# Designing a nanobody against a YCII-related domain

The target is a YCII-related domain-containing protein from a Myxococcales bacterium.

Target sequence: MADFMFLYRASAEANQRAMGTPEAARASMQAFMTWIQELERKGHVKDYGQPLDRAGKVVRGPGVATDGPFTELKDLVLGFTLIQAESLEEAARLAEGCPMLQGEASVEVRPIAQANY

Starting nanobody, numbered sequentially: EVQLLESGGGLVQAGDSLRLSCAASGRLFGMFDMGWFRQAPGKEREFVAAISRSDESTYYADSVKGRFTISRDNAKNTVYLQMNSLKPEDTAIYYCAAGFTRGDNLEDFEKYVMYWGQGTQVTVSS

Modelled complex:
Amino acid sequence: MADFMFLYRASAEANQRAMGTPEAARASMQAFMTWIQELERKGHVKDYGQPLDRAGKVVRGPGVATDGPFTELKDLVLGFTLIQAESLEEAARLAEGCPMLQGEASVEVRPIAQANY
Amino acid sequence: EVQLLESGGGLVQAGDSLRLSCAASGRLFGMFDMGWFRQAPGKEREFVAAISRSDESTYYADSVKGRFTISRDNAKNTVYLQMNSLKPEDTAIYYCAAGFTRGDNLEDFEKYVMYWGQGTQVTVSS
């Protein structure tokens, strides 16, 4: 088993469509929770992660910080989950079930660097 | 599937205190805003209190401000409602709820509730 980060990404417009009313937000979150709980039942979830707020800053050095370039980027990181799987290929297959993919969202799957001992 | 189980209800006298607990199943507790609602006989269910998943900020109905305190213990997957200075009009079935609001706006919590508990009866006699 190795560890992988799922990074959930969408444009501001896609996120507004999925989450912009209470009804849409509840339906989207219920679908997501159903999917992630199935992954947990199969032993793949290490940490459910957290949703991320749209607000942010980009810091490039001491005293060098700007509000995030969210208007310049079409794609925001909306949240993350920590997953365990046998390989990157398996982790990517697990991500294919994510209901956010039915919108204009994506799941970026990144291996966690292992410590060398 | 999140299961919510309330406890701590009962019969008390006006002026007494009670503490309600709500145990959540599973590892998802930390992802939810949590809250309490109540339903008196013949009335609609009404909001009582909510607590944020992220910073434990709270929001209360005006009728309970200063008397009720909501809190959470993420290590125990439990949310609490401390009810002080109870009045007969506090008599109701109390429901635990879990939801996922947008941003910091607990004022709208009811619209975002995804899971409900079965309820626990609180009866306050005069």

Every structure and binding effect described here is a computational prediction, not a measurement.

## 1. F32→L + Y112→V

The starting nanobody is our parent. Its F32, in CDR1, rests on target M33, and its Y112, in CDR3, on target P22 and A25. Introduce these substitutions and you get no predicted shift in binding. Leucine only grazes M33, while valine keeps P22 and trades A25 for R26. Apparently neither ring is essential here.

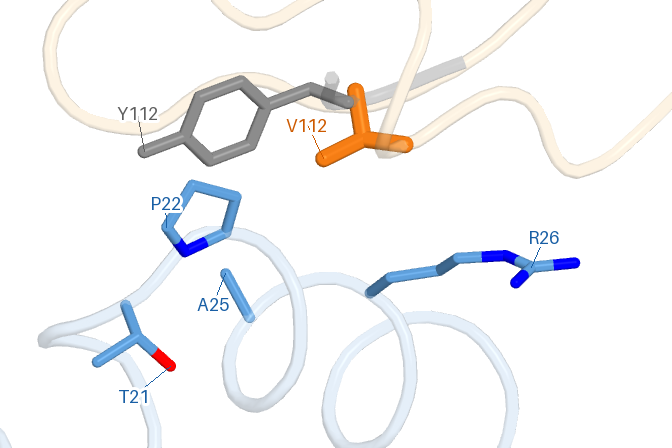
Y112→V beside target P22, A25 and R26, with the old side chain gray, the new one orange and target residues blue. Only one of the repeated predictions is pictured each time, with dashes for its possible hydrogen bonds; the text follows the consensus of the predictions, so the two can differ.

## 2. R27→K + R53→N + R102→Y

Binder R27 forms a salt bridge with target E40, packs against Y48 and hydrogen-bonds to the V45 and K46 backbone. R53, in CDR2, brushes target P51, and R102 lies on M19. In this variant, predicted recognition equals the parent's. Lysine preserves the bridge, and asparagine grazes Q50. Tyrosine keeps M19 and hydrogen-bonds to N15, perhaps offsetting the lost backbone bonds.

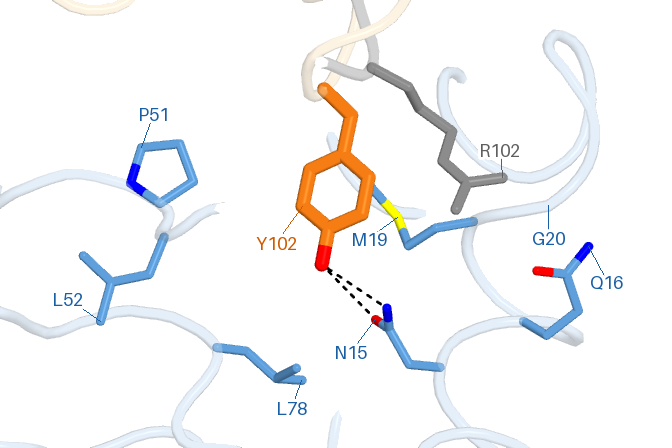
R102→Y near target N15, Q16 and M19.

## 3. F32→Y + F100→N

Binder F32 touches target M33, while F100 sits against M19, M29 and P51. With these substitutions, predicted affinity falls sharply, and no reliable pose emerges. Putting a polar amide against that nonpolar patch is a plausible cause, though the new hydroxyl at 32 may contribute.

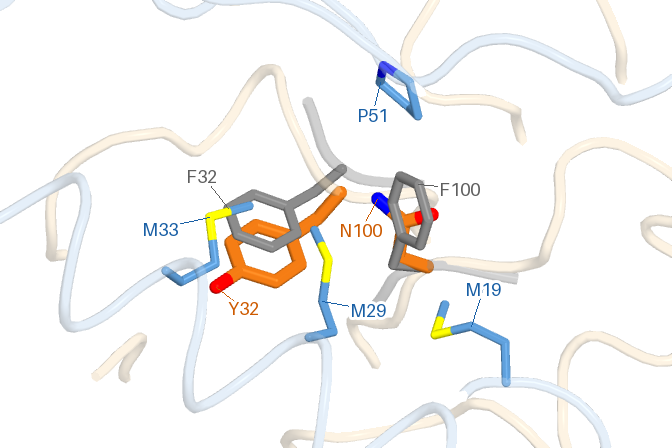
F32→Y + F100→N with target M19, M29, M33 and P51.

## 4. Y112→M + M114→Y

Binder Y112 covers target P22 and A25, and M114 lies along helix residues R26, M29 and Q30. The pair is likely a major setback for binding. The model cannot place the binder confidently. Since 112 accepted valine, we may suspect that a rigid ring fits poorly at 114.

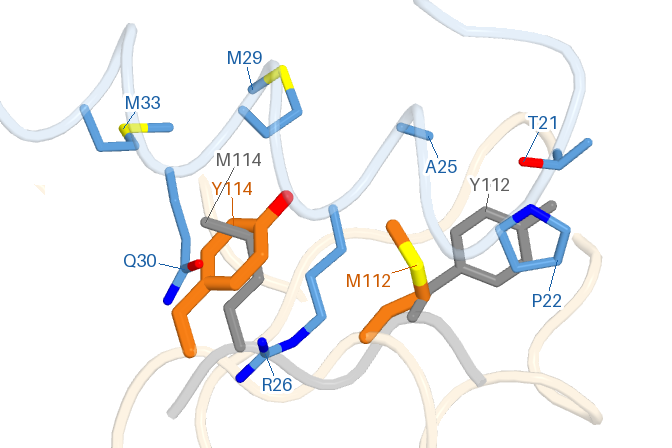
Y112→M + M114→Y along target P22, A25, R26, M29 and Q30.

## 5. R27→Y + F32→I + R102→S

Binder R27 pairs with target E40, F32 meets M33, and R102 meets M19. If tested, this variant is expected to come out level with the parent. Tyrosine lies against E40 and Y48 without a salt bridge, isoleucine skims M33, and serine finds no stable partner. Neither arginine seems indispensable.

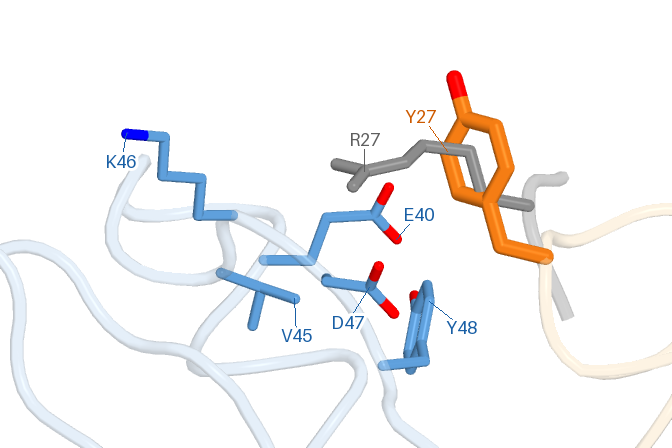
R27→Y near target E40, K46 and Y48.

## 6. M31→F + K111→E + M114→Q

Binder M31 touches target M33 and Y48. K111 contacts P22 and makes a backbone hydrogen bond to R26, and M114 spans R26, M29 and Q30. Make all three substitutions and computed binding does not move. F31 stretches along target Y48 to P51, but Q114 gives up Q30, so gains and losses may cancel. E111 keeps both interactions, suggesting that they do not depend on charge.

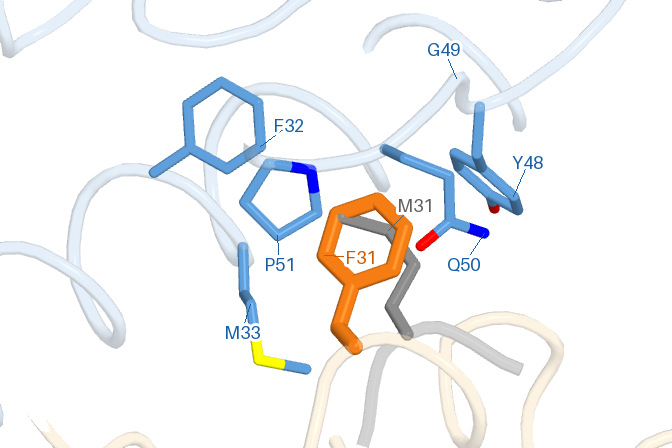
M31→F beside target M33, Y48, G49, Q50 and P51.

## 7. L28→R + Y112→S

Binder L28 nestles against target M33, Q37 and Y48, and Y112 against P22 and A25. Predicted recognition in this variant is poorer than in the parent. Arginine keeps leucine's partners, adding a salt bridge to E40 and a hydrogen bond to Y48, but serine hardly reaches P22 and R26. Lost packing at 112, or the cost of partly burying a charge at 28, may outweigh the new bonds.

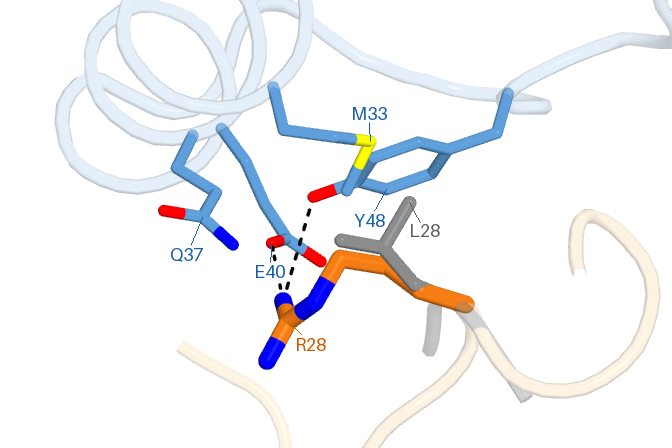
L28→R among target M33, Q37, E40 and Y48.

## 8. F32→S + Y115→L

Binder F32 leans on target M33, which Y115 just brushes. With this pair, modelled affinity falls. Neither new residue holds a steady contact, and binder F100 loses target M19. Serine may be too small and polar to support the surrounding packing, although Y115→L could share the blame.

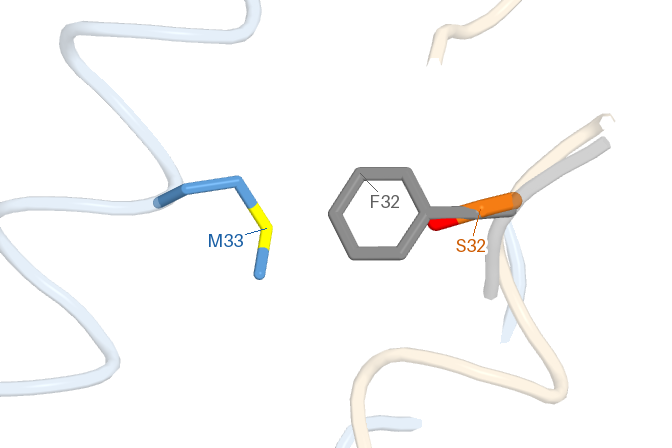
F32→S beside target M33.

## 9. L28→F + K111→D

Binder L28 contacts target M33, Q37 and Y48, while K111 contacts P22 and R26. This pair is likely an improvement in binding, and it becomes the parent. F28 sits against M33 and Y48, D111 retains lysine's interactions, and binder Y115 gains a hydrogen bond to target Q30. An aromatic ring should suit methionine and tyrosine neighbors, but the contacts do not settle which substitution helps.

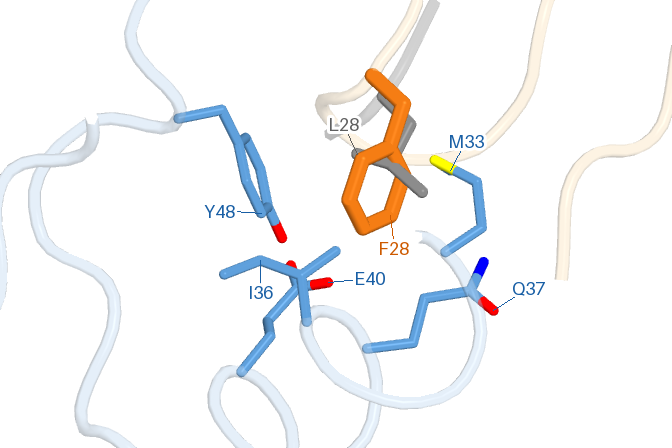
L28→F among target M33, Q37 and Y48.

## 10. G30→N + M31→F

In the new parent, binder G30 grazes target Q50, and M31 touches target F32 and Y48. If tested, this variant should come out ahead, according to the prediction, so both substitutions carry forward. N30 still only grazes Q50, whereas F31 adds target M29, G49 and P51. Binder R53 also gains a salt bridge to target D53. The ring probably fills this largely hydrophobic surface better, though step 6 shows that it does not guarantee a gain.

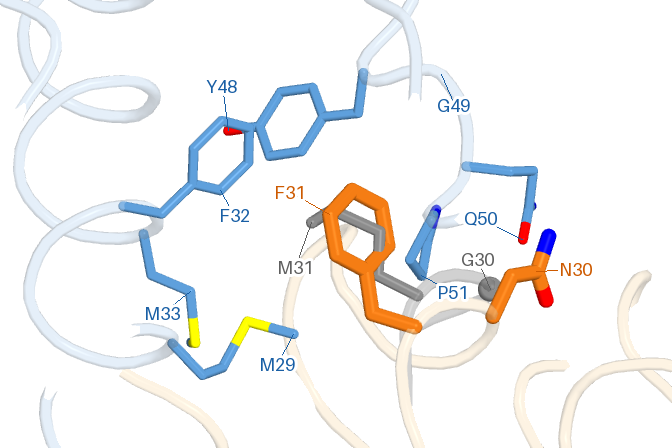
G30→N + M31→F near target M29, F32, Y48, Q50 and P51.

## 11. R27→W + F28→H + Y112→D

Binder R27 engages target E40 and Y48, F28 meets M33, Q37 and Y48, and Y112 covers P22 and A25. Introduce these substitutions and you get a steep decline in predicted binding, with no trustworthy pose. Histidine and aspartate bring polarity to two mostly nonpolar sites, and tryptophan may crowd its neighbors. Any of them could be responsible.

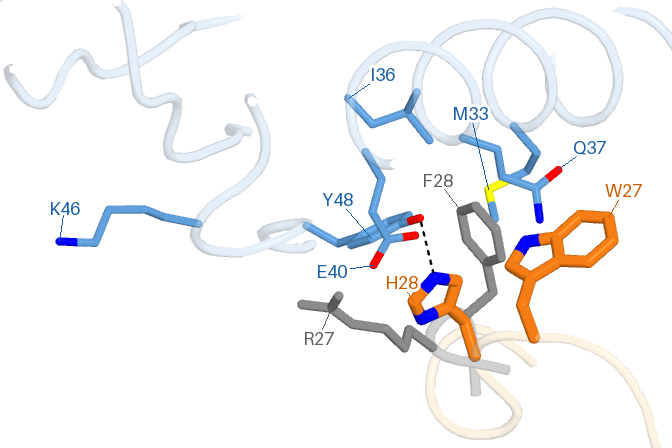
R27→W + F28→H near target M33, Q37, E40 and Y48.

## 12. F32→L + S54→A

Binder F32 now packs against target M29 and M33, and binder S54 hydrogen-bonds to target D53. Here, predicted recognition is far poorer than the parent's. Leucine has no lasting contact, alanine cannot make the hydrogen bond, and binder R53 loses its salt bridge. Leucine was tolerated in step 1, which points toward the missing hydroxyl, though the ring at 32 may matter more in this parent.

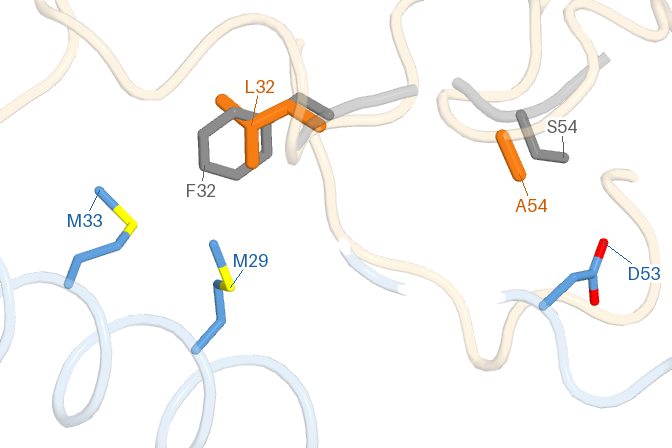
F32→L + S54→A with target M29, M33 and D53.

## 13. R102→Y + Y112→W + M114→Q

Binder R102 only skims target Q16, M19 and G20. Y112 covers P22 and A25, and M114 meets R26, M29 and Q30. With these substitutions, predicted affinity rises, making this the parent. Y102 packs against target Q16, M19, G20 and R54, W112 adds G20 and T21, and Q114 keeps only R26. Broad rings plausibly cover this stretch better. Y102 and Q114 each appeared in neutral steps, so tryptophan or the combination may be what counts.

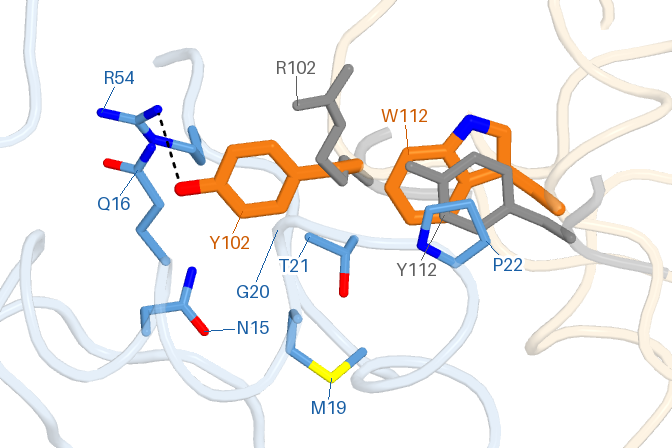
R102→Y + Y112→W near target Q16, M19, G20, T21, P22 and R54.

## 14. F28→I + F100→A + Y102→G

Binder F28 contacts target M33, Q37 and Y48; F100 contacts M19, M29 and P51; and Y102 contacts Q16, M19, G20 and R54. Replacing all three is likely a severe setback for binding. Isoleucine loses Q37, alanine keeps only M29, and glycine scarcely meets M19. The salt bridge to target D53 also disappears. Removing three rings probably leaves too much surface uncovered.

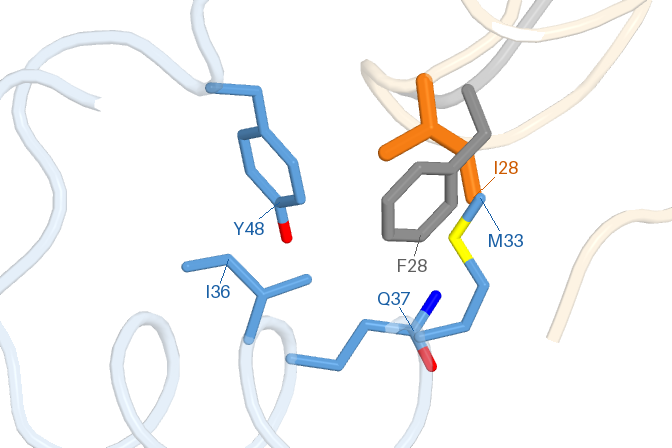
F28→I among target M33, Q37 and Y48.

## 15. Y102→G + W112→Y

Binder Y102 reaches target Q16, M19, G20 and R54, while W112 spans G20, T21, P22 and A25. If tested, this variant is expected to come out behind the parent. Glycine merely brushes target D53 and R54, and tyrosine retreats to P22 and A25. This supports the idea that coverage around G20 matters, without separating the two positions.

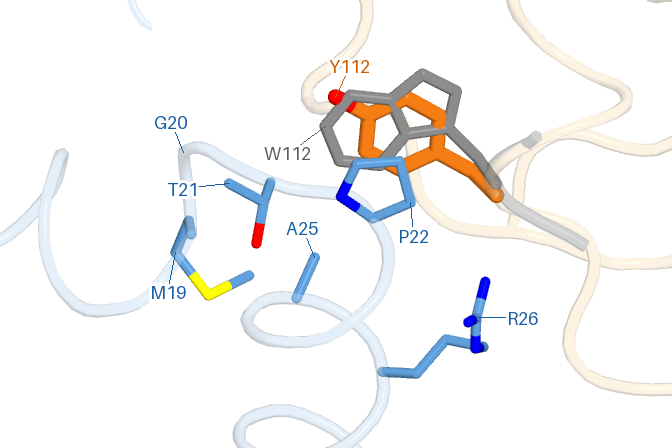
W112→Y beside target G20, T21, P22 and A25.

## 16. F31→L + R53→Y

Binder F31 packs against target M29, F32, Y48 and P51, and binder R53 pairs with target D53. Introduce these substitutions and computed binding declines greatly. Leucine loses both aromatic partners. Tyrosine contacts P51 and hydrogen-bonds to the L52 backbone, but the salt bridge goes, as does binder S54's bond to D53. Weaker packing and the loss of the polar anchor may both contribute.

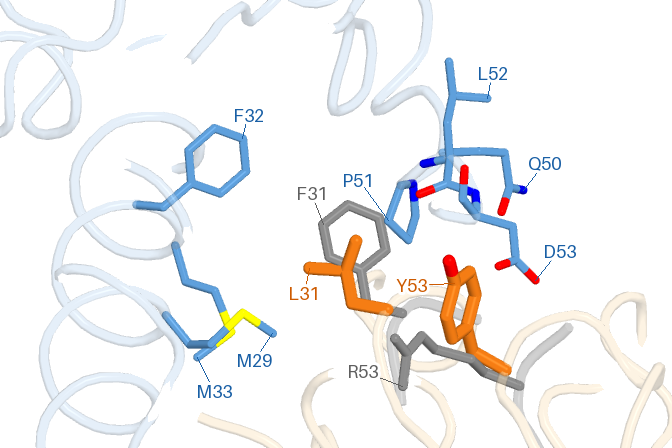
F31→L + R53→Y near target M29, F32, P51, L52 and D53.

## The best design

The design from step 13 is the best overall, with predicted binding far better than at the start and a confidently modelled interface. It carries L28→F + G30→N + M31→F + R102→Y + K111→D + Y112→W + M114→Q.

Final sequence: EVQLLESGGGLVQAGDSLRLSCAASGRFFNFFDMGWFRQAPGKEREFVAAISRSDESTYYADSVKGRFTISRDNAKNTVYLQMNSLKPEDTAIYYCAAGFTYGDNLEDFEDWVQYWGQGTQVTVSS

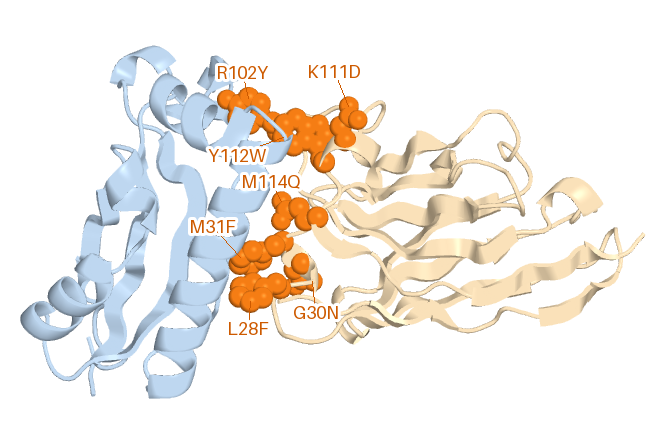
The final complex, with the target pale blue, the binder pale orange and side chains that differ from the start as orange spheres.

## What this target wants

Every step changes several residues, so single-position preferences are inferences. The predictions favor phenylalanines at binder 28, 31, 32 and 100, covering target M19, M29, F32, M33, Y48 and P51. They also favor large aromatics at binder 102 and 112, with tyrosine over target Q16, M19 and G20 and tryptophan over G20, T21, P22 and A25.

Beside this packing, they favor arginine at binder 53 and serine at 54, both engaging target D53. There appears to be more freedom at binder 27, where arginine pairs with target E40, and at 111, which accepts either charge. At 114, the flexible methionine and glutamine both fit.

The predictions argue against small or strongly polar residues at the aromatic positions, against breaking the bonds to target D53, and tentatively against a ring at binder 114.